The target was HycI, a hydrogenase maturation peptidase from an unclassified Candidatus Omnitrophota bacterium. The site was a patch of helices and adjoining loops, with both hydrophobic and charged side chains. All structures and binding effects described here were computed, not measured, and may be mistaken.

Target sequence: MSNLLTAEIDDLLKPAAALTVIICVGNTLRSDDGVGPYIASYLSNSKLLAVIDAGYNPENFIGEAAGLKPGRIVIIDAADFGGKAGEVKVINEGDIPGASLSTHAIPLKVIYHILKEDTASEIKFIGIQPKEVRHGECLSPEVRAAADKIITKIKKEFTDA

Starting nanobody: QVQLVETGGGLVQAGGSLRLSCAASGRGTSISLDAWFRQAPGTEREFVALILRKDGTFYADSVKGRFVISRDNDKNMAYLQMNSLKSEDTAIYYCGALGKQKSKGKGEPSFLLYWGQGTQVTVSS

Predicted starting complex, target first:
Amino acid sequence: MSNLLTAEIDDLLKPAAALTVIICVGNTLRSDDGVGPYIASYLSNSKLLAVIDAGYNPENFIGEAAGLKPGRIVIIDAADFGGKAGEVKVINEGDIPGASLSTHAIPLKVIYHILKEDTASEIKFIGIQPKEVRHGECLSPEVRAAADKIITKIKKEFTDA
Amino acid sequence: QVQLVETGGGLVQAGGSLRLSCAASGRGTSISLDAWFRQAPGTEREFVALILRKDGTFYADSVKGRFVISRDNDKNMAYLQMNSLKSEDTAIYYCGALGKQKSKGKGEPSFLLYWGQGTQVTVSS
Repeated sequence: MSNLLTAEIDDLLKPAAALTVIICVGNTLRSDDGVGPYIASYLSNSKLLAVIDAGYNPENFIGEAAGLKPGRIVIIDAADFGGKAGEVKVINEGDIPGASLSTHAIPLKVIYHILKEDTASEIKFIGIQPKEVRHGECLSPEVRAAADKIITKIKKEFTDA
Repeated sequence: QVQLVETGGGLVQAGGSLRLSCAASGRGTSISLDAWFRQAPGTEREFVALILRKDGTFYADSVKGRFVISRDNDKNMAYLQMNSLKSEDTAIYYCGALGKQKSKGKGEPSFLLYWGQGTQVTVSS
């Protein structure tokens, strides 16, 4: 498969003038819902990048993210937007899933609203279309390939000094 | 510290109603949201409903249209009105609150999710 990241997504995954915070969200015990933590596990912080592995409790990291005073916060998680498995899309505020993938987490739409209230940051949501979100610890090949492209892009762009 | 105490649980017949209450107390913490979660034996705790401080309510699909969350900011109370109860609603219900706490130093604000001890709801067929 030769799906390329869109220009909009590429822009979010390279340095800006101010700090970018990436919040990776997901549940590693729920197949493709583990894509956020998978991405976080391959990334390191740099001068212009802070990566937060929030797991399925992003509410616990709102204070950390806000306290870094970033220009931009990018939330990465699995999201069902009707795409093909492994498709990556910037999700508009109105389309952020309410509680579709995990029964334990405070809905990401709520996290988005709290971050908007507590920061001056630009807030963007990158969704990765899952294939499966049942019990299981492995990403599907399509979702893993998408995650690996994101990891590679971030590593290239933020560690290239 | 925020302390949460649930009341209103009990035994009710299917089709009946219950109203759960959650009293919050504590200093130095503003509440950003109140939430209800539940846990049946042998299952993971699941989200039921939440309400934001300003406005906005969110419900799990399994309870939408049957449960109503509300709050009284003056009394620091959150409520869950449960209607048309089913045997599948049998669980321990926990209230939760996301508190925003000012740092004593020049640090970032703290956000913590606090939990009550739970109240049993049993729906008999």

Numbering runs sequentially along each chain, not by an antibody scheme. At the outset, the binder's framework Phe47 lay against target Pro107, and its CDR2 residues Leu50 and Phe58 met target Val110. From CDR3, Phe111 reached target Ile62, Gly63 and Ile114, Leu113 met target Glu59 and Ile106, and Lys100 paired with target Asp118. Each candidate was made from the working design, the best so far, and compared with it.

## Candidate 1: positions 56 and 99

The first candidate had lysine in place of Gly56 and valine in place of Gly99, where neither glycine had held a lasting contact. It ranked higher and became the working design. Lys56 rested against target His113, and binder Leu52 gained target Ile114, while Val99 stayed clear of the target. The wider CDR2 contact may have helped, but the two mutations were not separated.

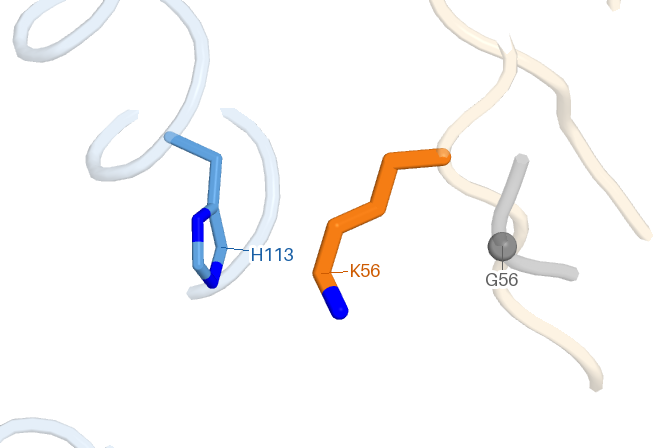
Lysine in place of Gly56 near target His113, with the old side chain gray, the new one orange and target residues blue. Only one of the repeated predictions is pictured each time, with dashes for its possible hydrogen bonds; a bond that most other predictions lack is treated as absent in the text.

## Candidate 2: positions 54 and 113

Tyrosine in place of Lys54, which grazed target Glu117, came with glycine in place of Leu113, which lay against target Ile106. The candidate ranked far lower and was dropped. No reliable binding arrangement emerged. Stripping away leucine's hydrophobic contact was a plausible cause, though the tyrosine could have contributed.

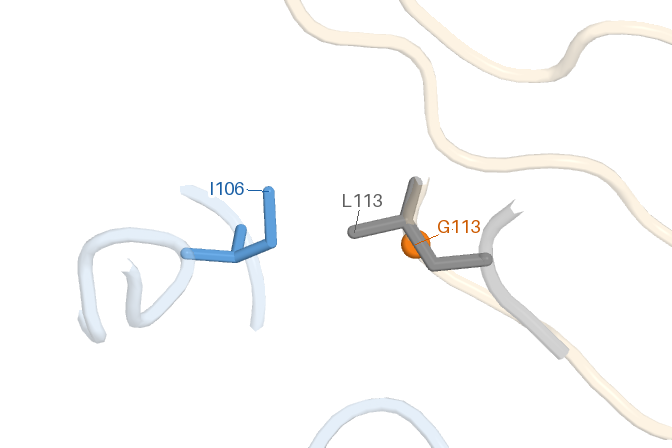
Glycine in place of Leu113, with target Ile106.

## Candidate 3: positions 98 and 110

This candidate carried arginine in place of Leu98 and isoleucine in place of Ser110. The leucine had met target Glu59 and Ile106, and the serine had brushed target Asn60 and Gly63. Binding was predicted to weaken, and neither mutation was kept. Arg98 formed a salt bridge with target Asp118, but Ile110 found no partner, binder Phe58 lost target Lys109, and binder Phe111 lost target Ile62. The new charge pair apparently did not repay the disturbed packing.

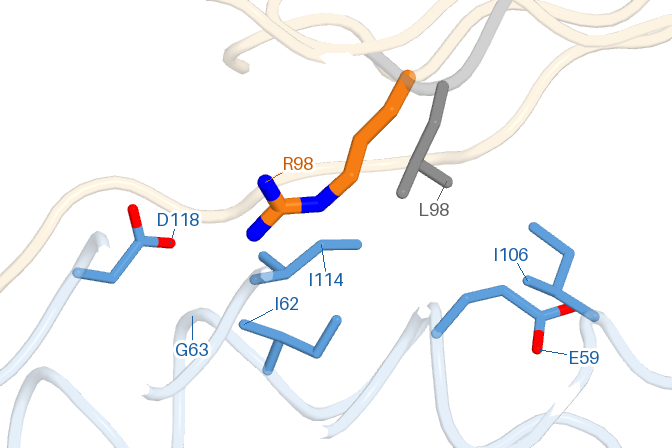
Arginine in place of Leu98, with target Glu59, Ile62, Gly63, Ile106, Ile114 and Asp118.

## Candidate 4: position 54

Arginine in place of Lys54 altered a residue that only skimmed target Glu117. The ranking was essentially unchanged, so lysine stayed. Arginine made the same marginal contact, as suited an exchange that preserved the charge.

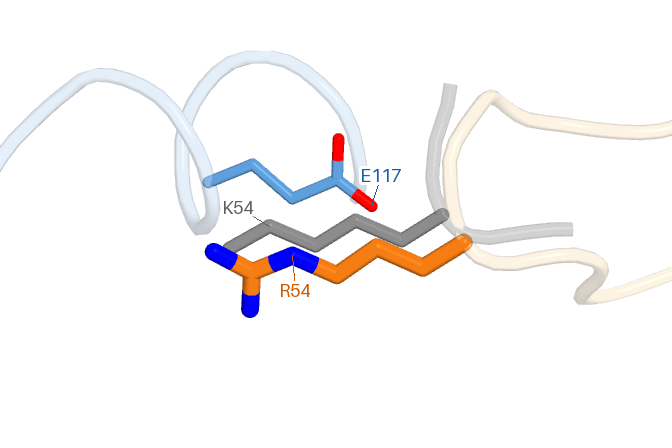
Arginine in place of Lys54, with target Glu117.

## Candidate 5: positions 98 and 113

Isoleucine in place of Leu98 was paired with proline in place of Leu113. Both leucines had touched target Ile106, and Leu98 also target Glu59. The pair was expected to reduce affinity and was set aside. Ile98 kept only Ile106, and Pro113 met target Asn60 instead. Binder Phe37 took over from binder Leu33 at Ile106, and binder Arg53 paired with target Asp118. The reshaped hydrophobic cluster probably fitted less well.

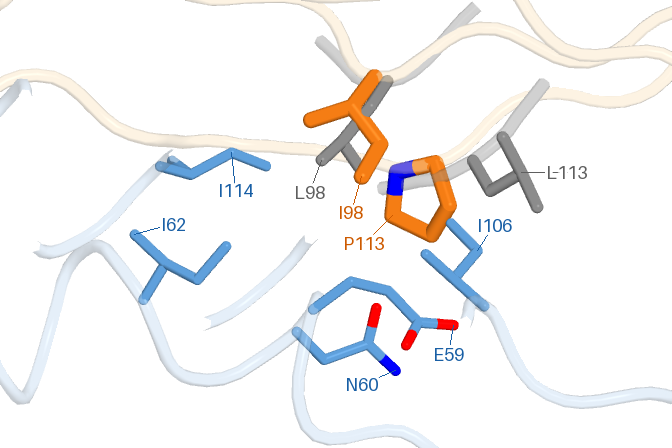
Isoleucine in place of Leu98 and proline in place of Leu113, with target Glu59, Asn60, Ile62, Ile106 and Ile114.

## Candidate 6: position 98

Phenylalanine in place of Leu98 enlarged the side chain facing target Glu59 and Ile106. This candidate ranked lower, and leucine remained. The ring kept both partners and added target Ile114, while binder Leu33 moved from Ile106 to Ile114. More contact was thus no guarantee of a better fit, perhaps because the ring crowded its neighbors.

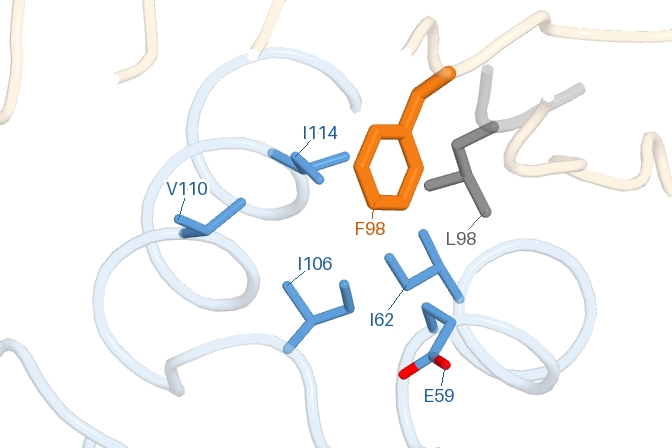
Phenylalanine in place of Leu98, with target Glu59, Ile62, Ile106, Val110 and Ile114.

## Candidate 7: positions 50 and 98

Glutamine in place of Leu50, which had rested on target Val110, accompanied phenylalanine in place of Leu98, the neighbor of target Glu59 and Ile106. Predicted binding was far weaker, and both were discarded. The complex could not be modelled with confidence. Since Phe98 alone had cost less, the glutamine likely added to the damage by setting a polar amide against a hydrophobic valine.

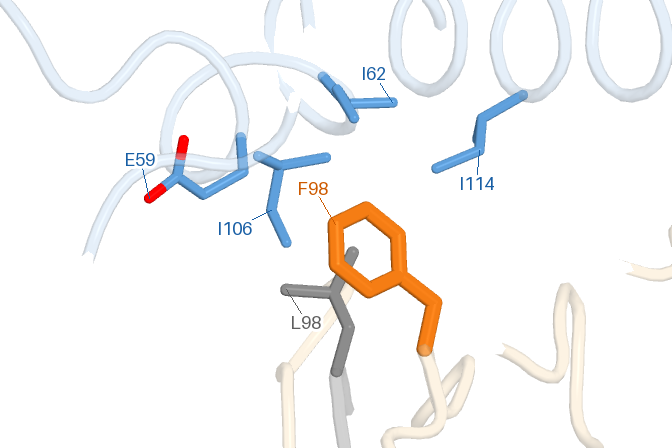
Phenylalanine in place of Leu98, with target Glu59, Ile62, Ile106 and Ile114.

## Candidate 8: positions 32 and 111

Next came lysine in place of Ser32, which had no regular partner, and tyrosine in place of Phe111, which lay against target Ile62 and Gly63. Predicted to bind more tightly, this became the working design. Lys32 formed a salt bridge with target Asp118, and Tyr111 hydrogen-bonded to the same aspartate while retaining the ring's contacts. Binder Phe37 also gained target Ile106. Both mutations suited a carboxylate beside a hydrophobic surface, and either could have driven the gain.

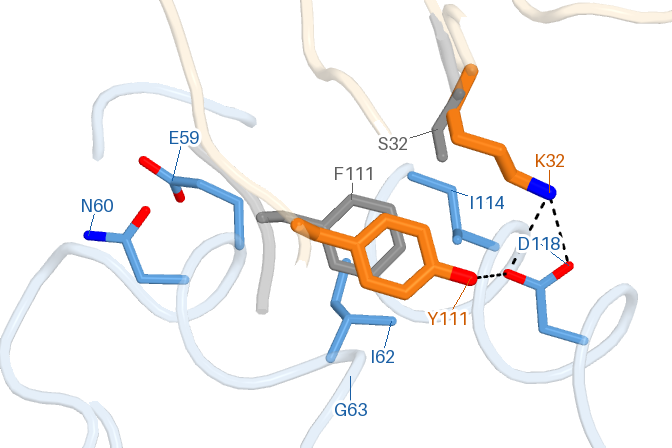
Tyrosine in place of Phe111 and lysine in place of Ser32, with target Glu59, Asn60, Ile62, Gly63, Ile114 and Asp118.

## Candidate 9: positions 33 and 109

The mutations were tryptophan in place of Leu33, which touched target Ile106, and asparagine in place of Pro109, which touched target Gly63. The candidate ranked lower and went no further. Trp33 met target Ile114, Asn109 was left without a partner, and the binder shifted. Its Tyr111 gained target Ala66 but lost target Ile62 and the hydrogen bond to Asp118. Tryptophan's bulk or a looser CDR3 may have unseated it.

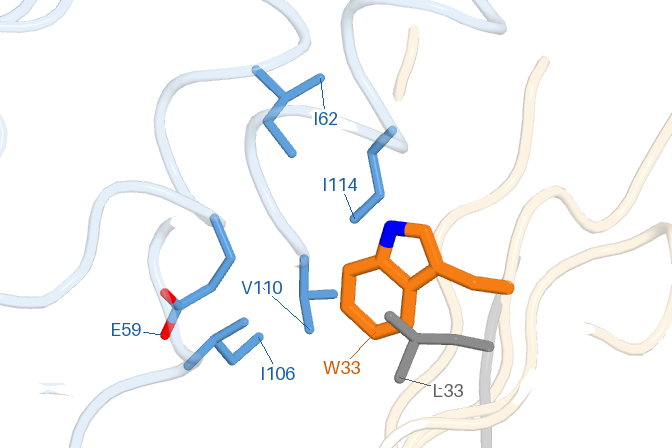
Tryptophan in place of Leu33, with target Glu59, Ile62, Ile106, Val110 and Ile114.

## Candidate 10: position 54

Arginine in place of Lys54, still only just in reach of target Glu117, was tried in the newer working design. Predicted affinity hardly moved, and lysine was retained. This time arginine formed a salt bridge with Glu117, while binder Phe37 lost target Ile106. The loss may have offset the gain, or the bridge may have been worth little in competition with water.

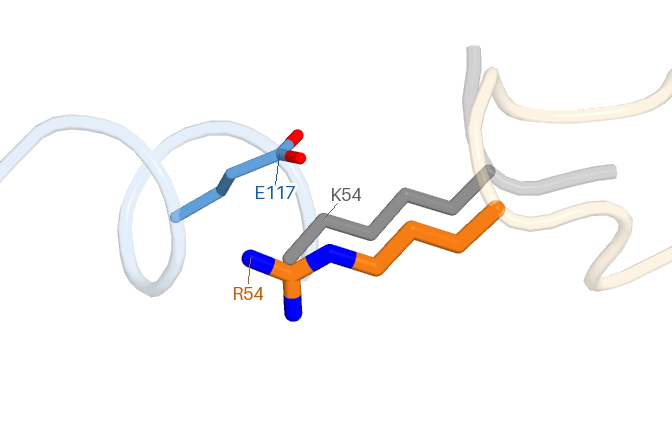
Arginine in place of Lys54, with target Glu117.

## Candidate 11: positions 58 and 98

Valine in place of Phe58 shortened a side chain spanning target Lys109, Val110 and His113, and tyrosine in place of Leu98 enlarged one beside target Glu59. The result ranked far lower and was not kept. The binder shifted, and Val58 held only His113. Tyr98 hydrogen-bonded to the Glu59 backbone and touched Glu59 and target Ile62 and Ile114. Lost coverage at 58 and crowding at 98 could both have mattered.

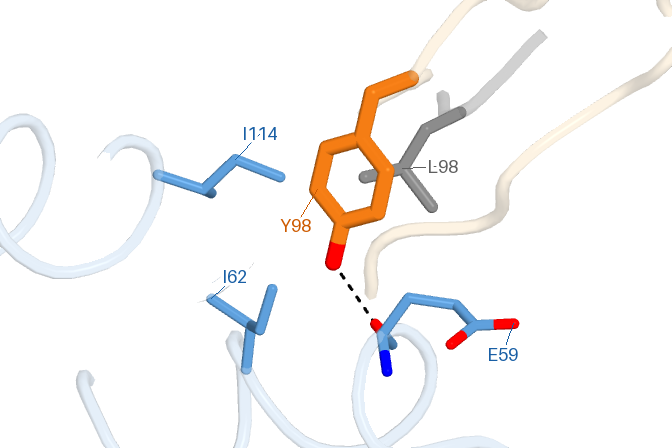
Tyrosine in place of Leu98, with target Glu59, Ile62 and Ile114.

## Candidate 12: position 109

Tyrosine in place of Pro109 changed the residue lying against target Gly63. The mutation was expected to enhance affinity and was carried forward. Tyr109 covered Gly63 and target Ala66 and hydrogen-bonded to target Asp118. Binder Lys106 paired with target Glu64 and binder Lys32 reached target Ile114, although binder Phe37 and Tyr111 lost Ile106 and Gly63, respectively. The small glycine and alanine probably left room for a flat ring whose hydroxyl could reach the aspartate.

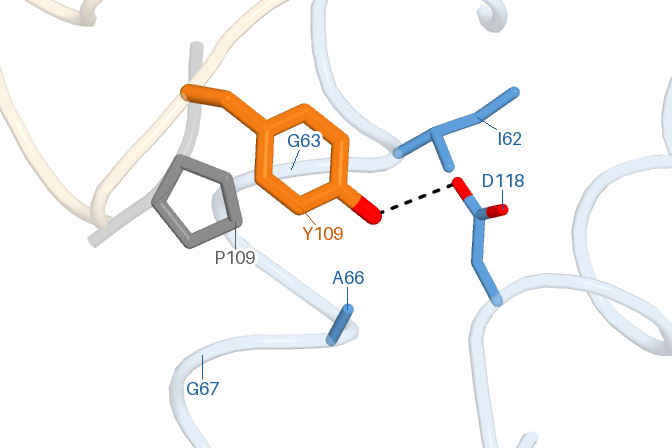
Tyrosine in place of Pro109, with target Ile62, Gly63, Ala66, Gly67 and Asp118.

## Candidate 13: positions 106 and 110

Glycine in place of Lys106, the salt-bridge partner of target Glu64, came with tyrosine in place of Ser110, by then out of steady contact. The candidate was predicted to bind more weakly and was dropped. Neither new residue engaged the target. Despite gains elsewhere, binder Tyr109 lost target Gly63 and its hydrogen bond to Asp118, suggesting that the loop had settled less favorably.

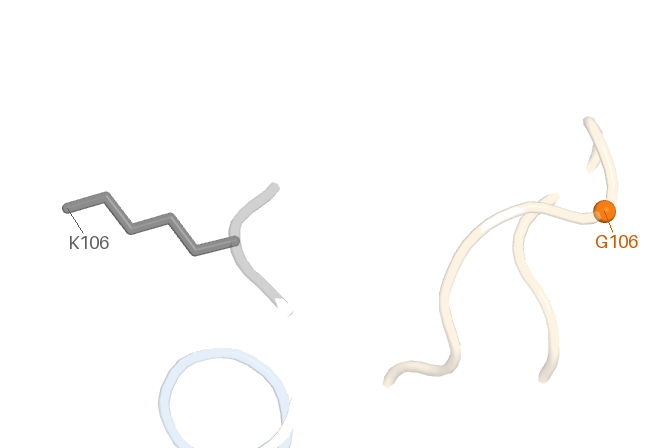
Glycine in place of Lys106, with the old binder laid onto the new pose and no target residue close enough to be drawn.

## Candidate 14: positions 30 and 33

This candidate had tyrosine in place of Ser30, which made no persistent contact, and alanine in place of Leu33, which now only brushed target Val110 and Ile114. It ranked higher and became the working design. Neither new residue held the target, and binder Lys106 lost its salt bridge to target Glu64, so the contacts did not explain the gain.

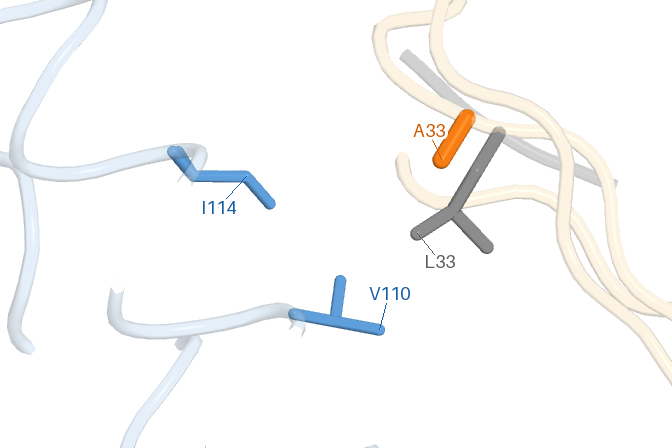
Alanine in place of Leu33, with target Val110 and Ile114.

## Candidate 15: positions 32 and 52

Phenylalanine in place of Lys32 was combined with arginine in place of Leu52. Both old residues had touched target Ile114, and the lysine had also paired with target Glu117 and Asp118. A large reduction in affinity was expected, and the pair was rejected. Both new residues met Ile114, and Arg52 took over the salt bridges. However, the binder shifted, and its Glu44, Lys56 and Phe58 lost target Arg30, His113 and Lys109, respectively. Supplying the charge from another position seemed to pull the interface out of alignment.

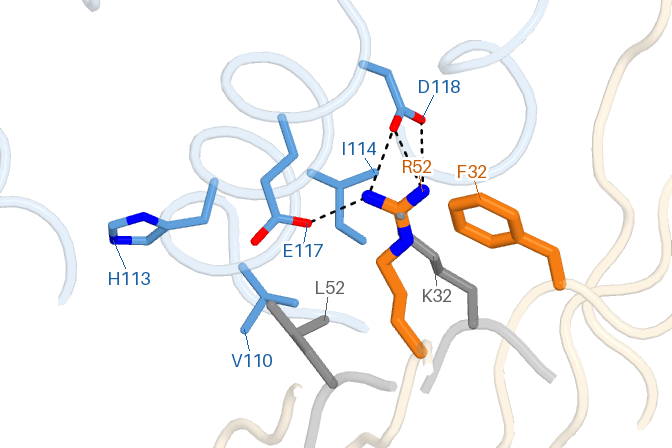
Arginine in place of Leu52 and phenylalanine in place of Lys32, with target Val110, His113, Ile114, Glu117 and Asp118.

## Candidate 16: positions 32 and 107

Tyrosine in place of Lys32, the partner of target Ile114, Glu117 and Asp118, came with aspartate in place of Gly107, which skimmed target Gly63 and Glu64. The candidate ranked far lower, leaving the working design unchanged. Tyr32 kept Ile114 and hydrogen-bonded to Glu117, and binder Lys100 paired with Asp118. Asp107 found no partner, and binder Leu52, Lys106 and Tyr109 lost Ile114, Glu64 and Gly63, respectively. Removing a positive charge and adding a negative one probably suited this acidic surface poorly.

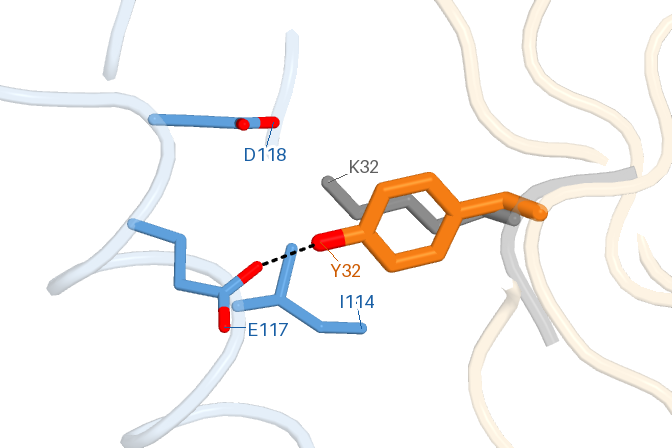
Tyrosine in place of Lys32, with target Ile114, Glu117 and Asp118.

## What the predictions favored

The best design was candidate 14, which ranked far above the start and had a confidently modelled interface. It carried the new residues Tyr30, Lys32, Ala33, Lys56, Val99, Tyr109 and Tyr111.

Final nanobody: QVQLVETGGGLVQAGGSLRLSCAASGRGTYIKADAWFRQAPGTEREFVALILRKDKTFYADSVKGRFVISRDNDKNMAYLQMNSLKSEDTAIYYCGALVKQKSKGKGEYSYLLYWGQGTQVTVSS

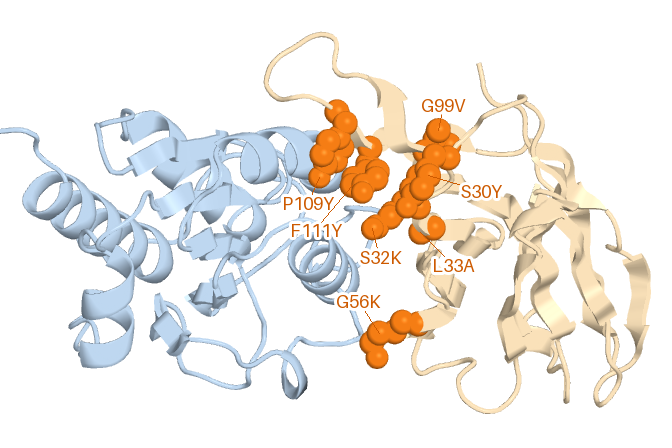
The final complex, with the target pale blue, the binder pale orange and the side chains that differ from the start as orange spheres.

The predictions favored hydrophobic side chains over the target's nonpolar patch: binder Leu50 on Val110, Leu52 on Ile114, Leu113 on Ile106, and the broad ring of Phe58 across Lys109, Val110 and His113. Binder Lys56 added contact with His113. In the framework, Phe47 met target Pro107, Phe37 and Trp115 met target Ala105, and Glu44 paired with target Arg30, though none of these was varied.

At the target's acidic edge, the predictions favored positive charge and hydrogen-bond donors. Binder Lys32 paired with Glu117 and Asp118, while binder Tyr109 and Tyr111 combined ring packing with hydrogen bonds to Asp118, and binder Lys106 lay against Glu64. Lysine and arginine served about equally at binder position 54.

The clearest thing to avoid was extra bulk at binder position 98, where every candidate that replaced leucine ranked lower. Paired mutations also argued, less directly, against a polar residue at 50, smaller ones at 58, 106 or 113, tryptophan at 33, and loss of the charge at 32. New salt bridges and added contacts tended not to be favored when they displaced the packing already in place.